Designing an antibody Fv against a Eubacteriales helix-turn-helix transcriptional regulator

The surface this Fv covered on the target, a helix-turn-helix transcriptional regulator from Eubacteriales, comprised a helix rich in charged side chains, the loop after it and parts of nearby helices. All structures and binding effects here were computed, not measured in a laboratory.

Target: MFSKTIFGERIKELRKSHSLTQQDVAAHLHLTRTQVSDMENGKSTTSIERLYMLTLYFDVSADYLLGLSDEPKRR

Starting Fv: VH: QVQLKQSDAELVKPGASVKISCKASGYTFTNAAMHWVKQKPEQGLDWIGYILPRLGLIKYNEKFKDKVTLTADKSSSTASMHLNSLTSEDSAVYFCKRGYYNSDYWGQGTTLTVSS VL: DILMTQSHKFMSTSVGDRVSITCKASQDVDDELAWYQQKPGRSPKVLIYSATKRATGVPDRFTGSGSGTDFTLTISNVQSEDLTDYFCQQDYDYPRTFGVGTKLELK

Folding the sequences together gives this model.
Amino acid sequence: MFSKTIFGERIKELRKSHSLTQQDVAAHLHLTRTQVSDMENGKSTTSIERLYMLTLYFDVSADYLLGLSDEPKRR
Amino acid sequence: QVQLKQSDAELVKPGASVKISCKASGYTFTNAAMHWVKQKPEQGLDWIGYILPRLGLIKYNEKFKDKVTLTADKSSSTASMHLNSLTSEDSAVYFCKRGYYNSDYWGQGTTLTVSS
Amino acid sequence: DILMTQSHKFMSTSVGDRVSITCKASQDVDDELAWYQQKPGRSPKVLIYSATKRATGVPDRFTGSGSGTDFTLTISNVQSEDLTDYFCQQDYDYPRTFGVGTKLELK
Repeated sequence: MFSKTIFGERIKELRKSHSLTQQDVAAHLHLTRTQVSDMENGKSTTSIERLYMLTLYFDVSADYLLGLSDEPKRR
Repeated sequence: QVQLKQSDAELVKPGASVKISCKASGYTFTNAAMHWVKQKPEQGLDWIGYILPRLGLIKYNEKFKDKVTLTADKSSSTASMHLNSLTSEDSAVYFCKRGYYNSDYWGQGTTLTVSS
Repeated sequence: DILMTQSHKFMSTSVGDRVSITCKASQDVDDELAWYQQKPGRSPKVLIYSATKRATGVPDRFTGSGSGTDFTLTISNVQSEDLTDYFCQQDYDYPRTFGVGTKLELK
């Protein structure tokens, strides 16, 4: 069961733990700040390509971002 | 347990340079950004910048861009802040801190005194 | 730069009371606001992040509210150890900026 809310919350918490702004994430993903805000608030998702970029950016597993695991470590 | 241990207090003369270090333990050093904050007793807190070691990303507060250089040594899990051309305005307590999920961790602070 | 204003540098209260500390941003910072506590000679400690979320290990007598420009830290049932300094900080835009702080004192 995929949840846009869980996806967005995990991205927001990862961003805050790295002490980055929405503009930092937007620049990395080639999105606008509004698009990042919408994603964090559970209003939209993103492409598989951007999901891949997020896993490398935050060094977390795709399973964690997708809500398939509560373990953020990549493996 | 996460710990950030900063280098000892420094007493230096105007015009000198100093390096303040912050050694991390209890987590994988590269997994979190390291931030630096300046605190003067009557002027509150100033954010200096961050370094994210895994990606080599560095961001400075423009106020400190010509004063400060941030580095990280992954092999020793140590972040460092170099301050140049010291004046009495640089006398302060300097903190390293890191972010993590729903909490943060701060070093104990390093007092820098620039005597004129 | 986003100016963070804490209108009261000092506030007086009594143990057991309820007190509210305010913080106003010079522009909309959404929910990108944290509250810190700092005791003399110690490093700051985060109490509230994302405007309303309590950090790990923080007693539930601390609550955060607000969004946009107006934010409040409320301490219910004030304890003697709560009589210290409190700062807000925004992390919406660079440079990240702090309020000058509010010192909570015994009435």

Numbering runs sequentially along each chain. Residues labelled heavy-chain or light-chain belong to the binder, and each candidate was built on and compared with the best design so far.

1. Light-chain Glu32 to Pro with light-chain Tyr92 to Lys gave a large loss in predicted affinity. The glutamate had formed salt bridges with target Arg15 and Lys16, and the tyrosine had rested against target Arg33. No reliable pose emerged, plausibly because proline removed a complementary charge while lysine brought a repulsive one.

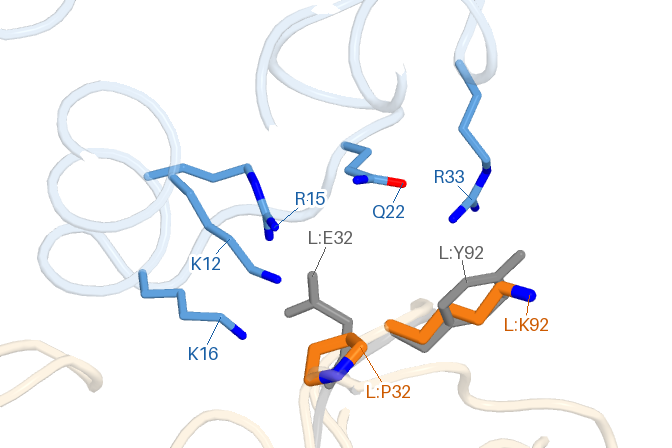
Light-chain Glu32 to Pro and Tyr92 to Lys, overlaid on the earlier pose near target Arg15, Lys16 and Arg33, with old side chains gray, new ones orange and target residues blue. In every panel, a dashed line is a polar contact in that particular model; a bond that most other predictions lack is treated as absent in the text.

2. With heavy-chain Arg54 to Leu and light-chain Tyr92 to Glu, modelled binding suffered badly. The arginine had hydrogen-bonded to the backbone of target Leu56 and Tyr57, which a leucine side chain cannot do. Glutamate might have suited target Arg33 in charge, but it lacked the ring that had lain there. The complex could not be modelled with confidence.

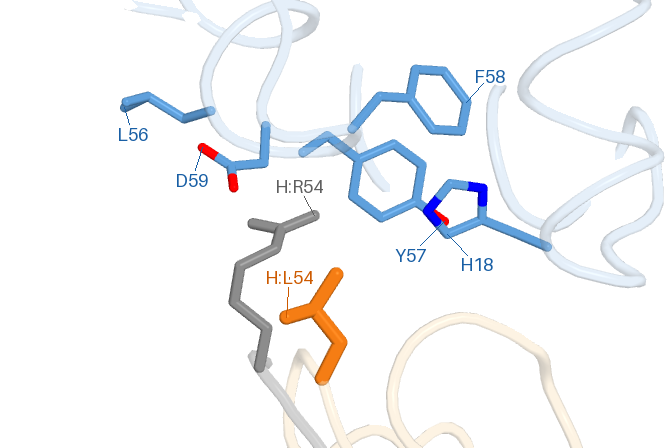
Heavy-chain Arg54 to Leu beside target Leu56, Tyr57 and Asp59.

3. Heavy-chain Tyr100 to His and light-chain Tyr94 to Gln left predicted binding about unchanged, and were not kept. Heavy-chain position 100 only grazed the target either way. The glutamine preserved the hydrogen bond to target Asp24 but gave up the ring's packing on target Thr21 and Asp24. Light-chain Asp91 lost its salt bridge to target Lys16. New contacts may have compensated, including heavy-chain Tyr50 against target Asp24 and a hydrogen bond from light-chain Ser50 to target Lys16.

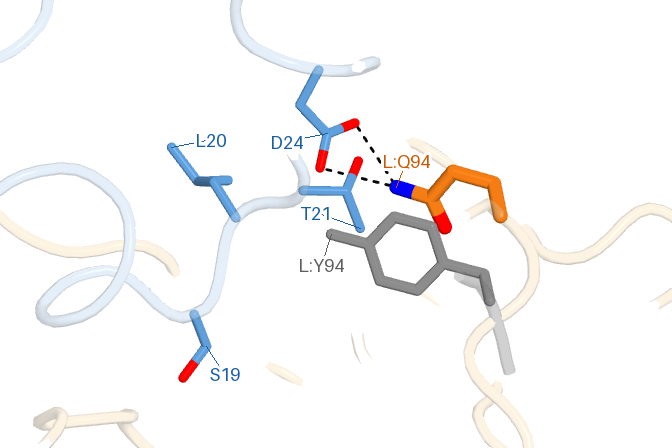
Light-chain Tyr94 to Gln beside target Thr21 and Asp24.

4. Light-chain Glu32 to Gly plus light-chain Tyr94 to Trp produced a steep drop in computed affinity. No convincing pose was found. Glycine could not pair with target Arg15 and Lys16, while tryptophan was bulkier than tyrosine and had no hydroxyl to offer target Asp24. Either could have been responsible.

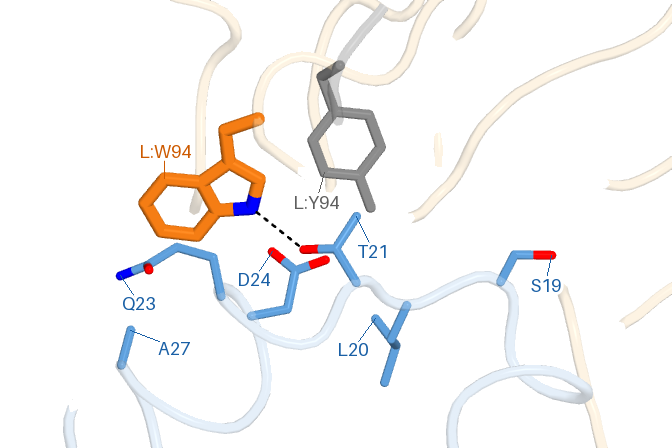
Light-chain Tyr94 to Trp beside target Thr21, Gln23 and Asp24.

5. For heavy-chain Leu55 to Asn with light-chain Asp91 to Tyr, predicted binding was far poorer. The leucine had made a hydrophobic contact with target Tyr57, and the aspartate a salt bridge with target Lys16. A polar amide and an uncharged ring were probably poor stand-ins, though without a dependable pose their contacts remained unknown.

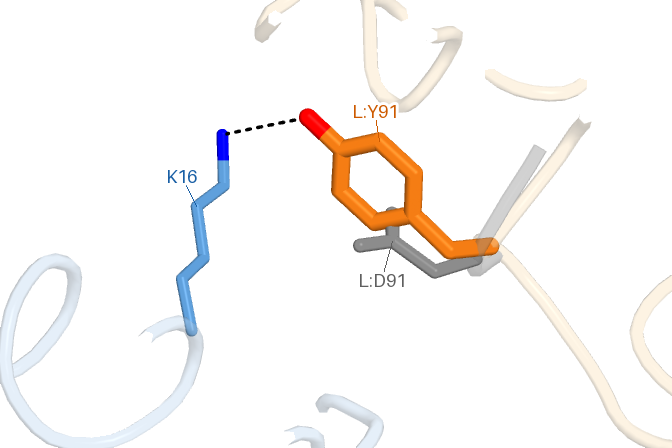
Light-chain Asp91 to Tyr beside target Lys16.

6. Light-chain Asp31 to Ser and light-chain Glu32 to Tyr greatly weakened modelled binding. These acids had paired with target Lys12, Arg15 and Lys16. The candidate had no trustworthy pose, suggesting that this basic patch needed negative charge opposite it, even though light-chain Glu32 also sat near the like charge of target Glu40.

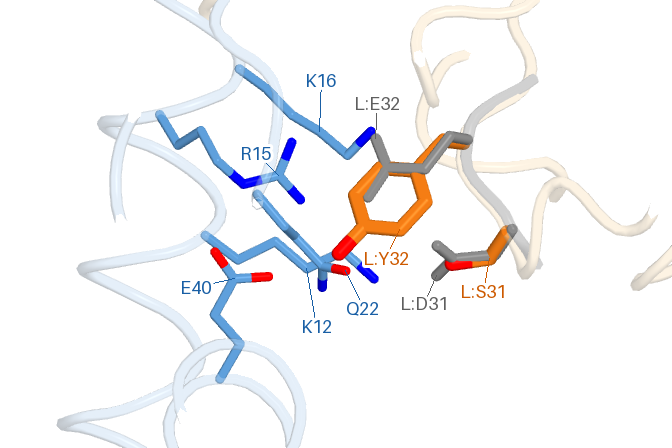
Light-chain Asp31 to Ser and Glu32 to Tyr, overlaid on the earlier pose near target Lys12, Arg15, Lys16 and Glu40.

7. Heavy-chain Gly99 to Ala with light-chain Tyr92 to Phe gave a large gain in predicted affinity and became the best design so far. Phenylalanine kept the packing on target Arg33, so the hydroxyl seemed dispensable. The alanine brushed target Lys16, Ser17 and Ser19, where glycine had brushed only Ser17. Heavy-chain Tyr50 moved from target Leu20 to Ser19, and heavy-chain Arg54 lost its bond to the target Leu56 backbone. Alanine may have steadied its loop, but the contacts did not explain so large a gain or show which substitution supplied it.

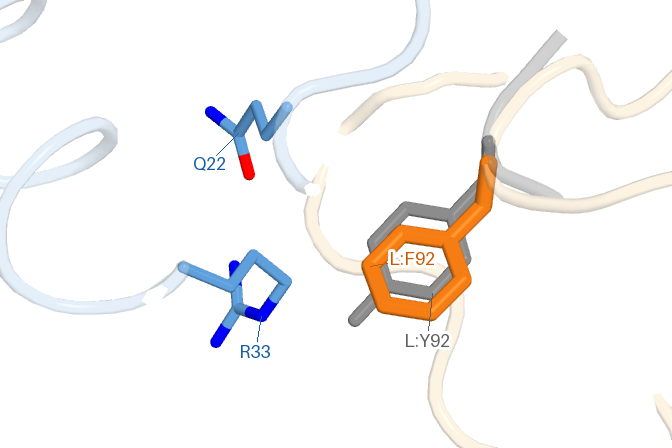
Light-chain Tyr92 to Phe beside target Gln22 and Arg33.

8. With heavy-chain Ala32 to His and heavy-chain Leu55 to Trp, computed binding fell sharply. The histidine reached target His18, and the tryptophan extended beyond target Tyr57 to Leu20, His28 and Phe58. However, heavy-chain His35 lost its hydrogen bond to target Ser19, heavy-chain Tyr50 left that serine, and heavy-chain Leu52 left target His18. The added bulk seemingly disrupted the central fit.

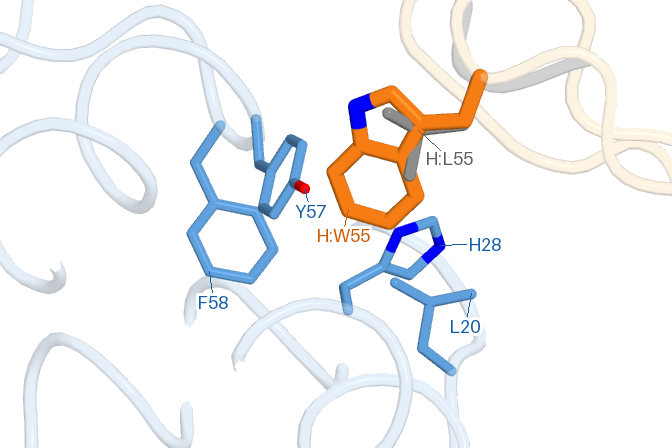
Heavy-chain Leu55 to Trp near target Leu20, His28, Tyr57 and Phe58, with the old binder overlaid on the new pose.

9. Heavy-chain Tyr50 to His and light-chain Glu32 to Tyr weakened predicted binding severely. No credible pose remained. The heavy-chain tyrosine had lain against target Ser19, and the glutamate had paired with target Arg15 and Lys16. Every replacement of that glutamate had ended this way, pointing to its charge, although it was never changed alone.

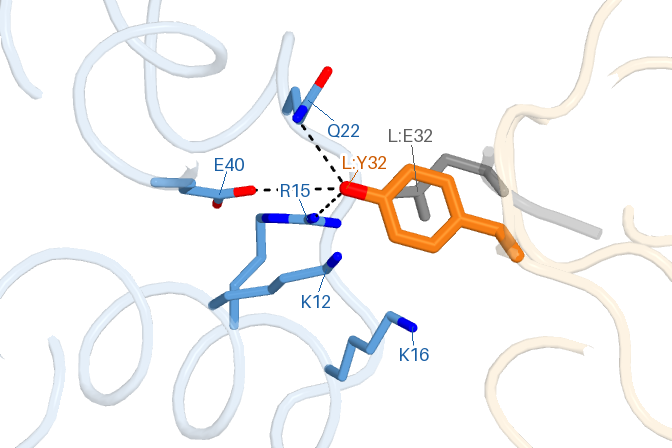
Light-chain Glu32 to Tyr beside target Arg15, Lys16 and Glu40.

10. Light-chain Phe92 to Leu plus light-chain Asp93 to Asn brought a large loss in modelled affinity. Leucine still touched target Arg33, and the asparagine hydrogen-bonded to target Gln23, where aspartate had only skimmed target Thr21. Heavy-chain residues 31 to 33 gained contacts with target His18, but heavy-chain His35 and Tyr50 let go of target Ser19. That loss may have mattered, as may the missing flat ring against the arginine.

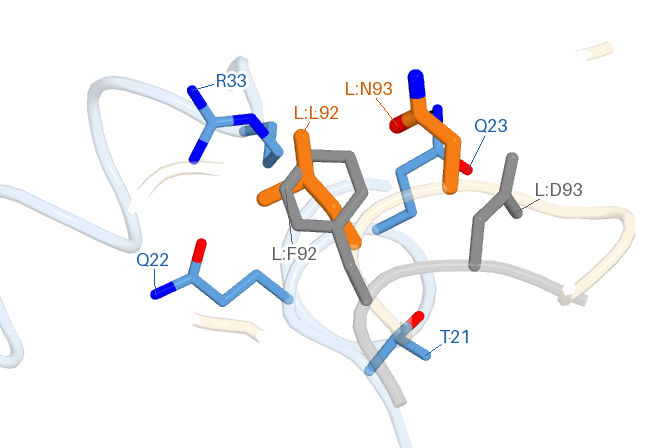
Light-chain Phe92 to Leu and Asp93 to Asn near target Thr21, Gln23 and Arg33.

11. For heavy-chain Tyr101 to Lys with light-chain Tyr94 to Val, predicted binding was much worse. The heavy-chain ring had covered target Lys12 and Glu13, and the light-chain ring target Thr21 and Asp24. Neither replacement held a steady contact, and heavy-chain Tyr50 came off target Ser19. Valine could not hydrogen-bond to target Asp24, and lysine may have been repelled by the basic helix.

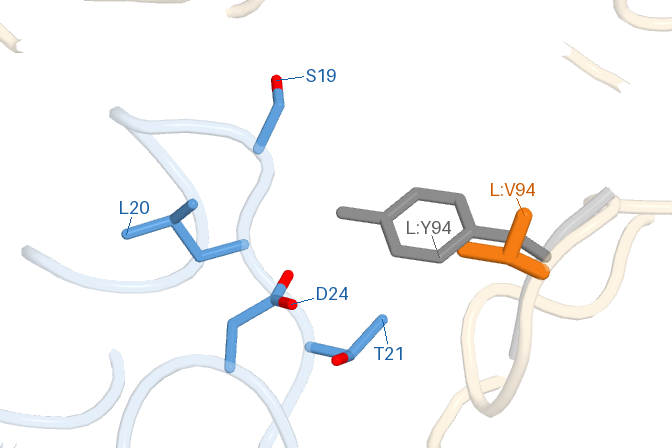
Light-chain Tyr94 to Val beside target Thr21 and Asp24.

12. Heavy-chain Ala33 to Phe and light-chain Asp91 to Gly weakened computed binding. The phenylalanine pressed against target His18, Leu20 and Tyr57, where alanine had made only glancing contact, and glycine gave up the salt bridge to target Lys16. The pose shifted: heavy-chain His35 traded target Ser19 for the His18 backbone, heavy-chain Tyr50 moved to target Leu20, and heavy-chain Leu52 left target His18. The new packing apparently did not repay these losses.

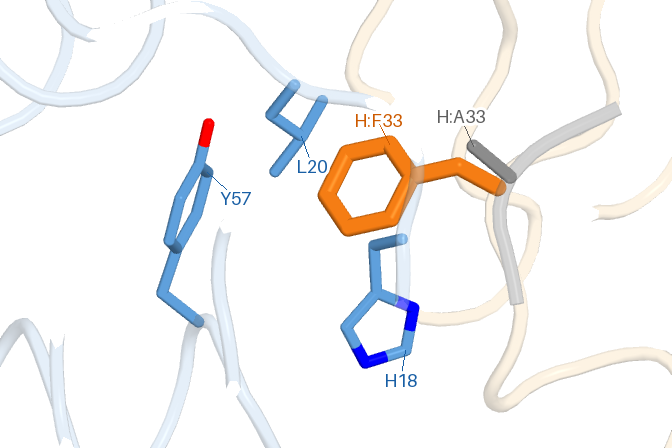
Heavy-chain Ala33 to Phe near target His18, Leu20 and Tyr57, with the old binder overlaid on the new pose.

13. Heavy-chain Leu52 to Tyr with heavy-chain Tyr101 to Ser caused a large fall in predicted affinity. Leucine had simply rested on target His18, whereas the new tyrosine hydrogen-bonded to it and reached target Leu20 and Tyr57. The serine replaced ring packing with a hydrogen bond to target Glu13. Heavy-chain His35 and Tyr50 again lost target Ser19, suggesting that extra contacts around target His18 were a poor exchange.

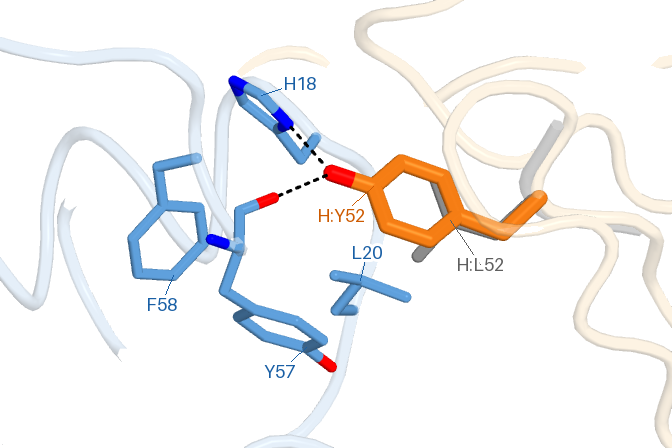
Heavy-chain Leu52 to Tyr near target His18, Leu20 and Tyr57, with the old binder overlaid on the new pose.

14. With heavy-chain Pro53 to Leu and heavy-chain Tyr100 to Asp, modelled binding improved, making this the best design so far. Neither proline nor leucine steadily touched the target. The aspartate grazed target Ser17, where tyrosine had grazed target Glu13, and heavy-chain Arg54 came off target Asp59. These contacts did not explain the gain, though loop shape or added negative charge near the basic helix might have contributed.

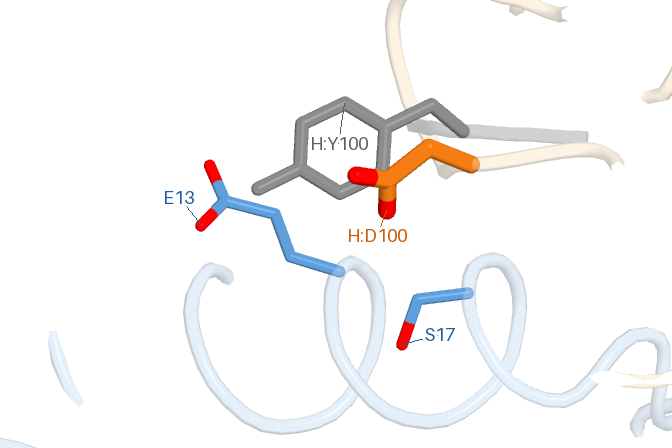
Heavy-chain Tyr100 to Asp beside target Glu13 and Ser17.

15. Heavy-chain Asp100 to Glu and light-chain Asp91 to Pro weakened predicted binding. The new glutamate made no lasting contact. Target Lys16 lost its salt bridges to light-chain Asp91 and Glu32, keeping packing with the latter and gaining a hydrogen bond from light-chain Ser50. Leaving that lysine without an acidic partner was the likely cost.

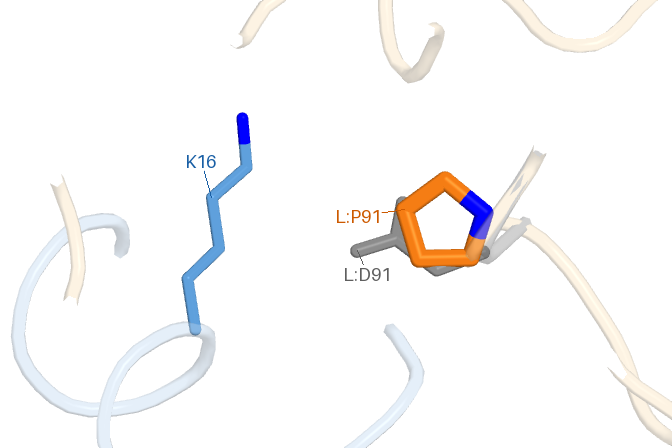
Light-chain Asp91 to Pro beside target Lys16.

16. Heavy-chain Asp100 to Tyr plus light-chain Tyr94 to Arg gave a large loss in computed affinity. The restored tyrosine only brushed target Ser17, as aspartate had. The arginine formed a salt bridge with target Asp24 but gave up the packing on target Thr21 and Asp24. Since neutral glutamine had been tolerated there, positive charge may have been unwelcome, although the heavy-chain reversal could also have contributed.

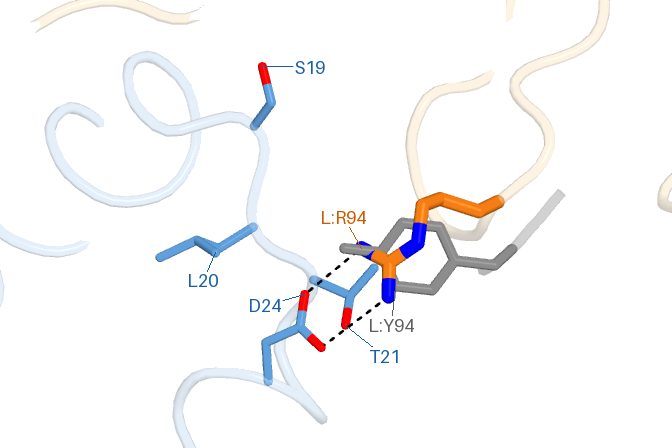
Light-chain Tyr94 to Arg beside target Thr21 and Asp24.

The best design overall was candidate 14, carrying heavy-chain Pro53 to Leu, Gly99 to Ala and Tyr100 to Asp, plus light-chain Tyr92 to Phe. It was predicted to bind far better than the start, with a confidently modelled interface.

Final Fv: VH: QVQLKQSDAELVKPGASVKISCKASGYTFTNAAMHWVKQKPEQGLDWIGYILLRLGLIKYNEKFKDKVTLTADKSSSTASMHLNSLTSEDSAVYFCKRADYNSDYWGQGTTLTVSS VL: DILMTQSHKFMSTSVGDRVSITCKASQDVDDELAWYQQKPGRSPKVLIYSATKRATGVPDRFTGSGSGTDFTLTISNVQSEDLTDYFCQQDFDYPRTFGVGTKLELK

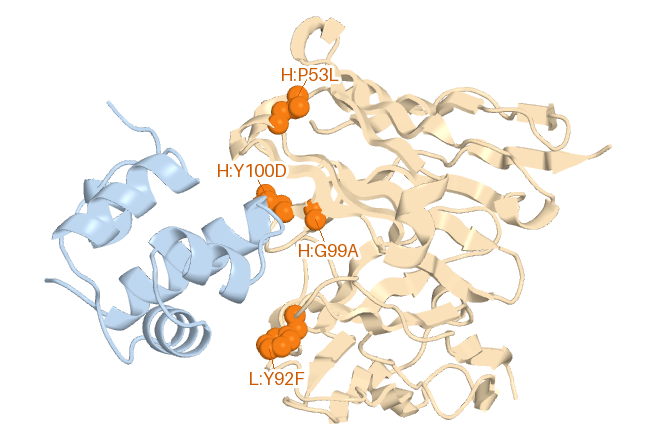
The whole final complex, with the target pale blue, the binder pale orange and side chains that differ from the start as orange spheres.

Substitutions always came in pairs, so preferences at single positions remain inferences. The predictions favored acids at light-chain 31, 32 and 91, facing target Lys12, Arg15 and Lys16. They favored aromatic rings at light-chain 92 against target Arg33 and heavy-chain 101 against target Glu13 and Lys16. Light-chain 94 suited a neutral hydrogen-bond donor to target Asp24, either tyrosine or glutamine.

At the centre, the predictions favored keeping heavy-chain His35 and Tyr50 and light-chain Arg96 on target Ser19. Beside them, heavy-chain Leu52 and Leu55 covered target His18 and Tyr57, and heavy-chain Arg54 hydrogen-bonded to target His18 and the Tyr57 backbone. The changes to avoid were removing the light-chain acids, replacing the contacting rings with small or charged side chains, and adding bulk around target His18 and Tyr57 at the expense of target Ser19.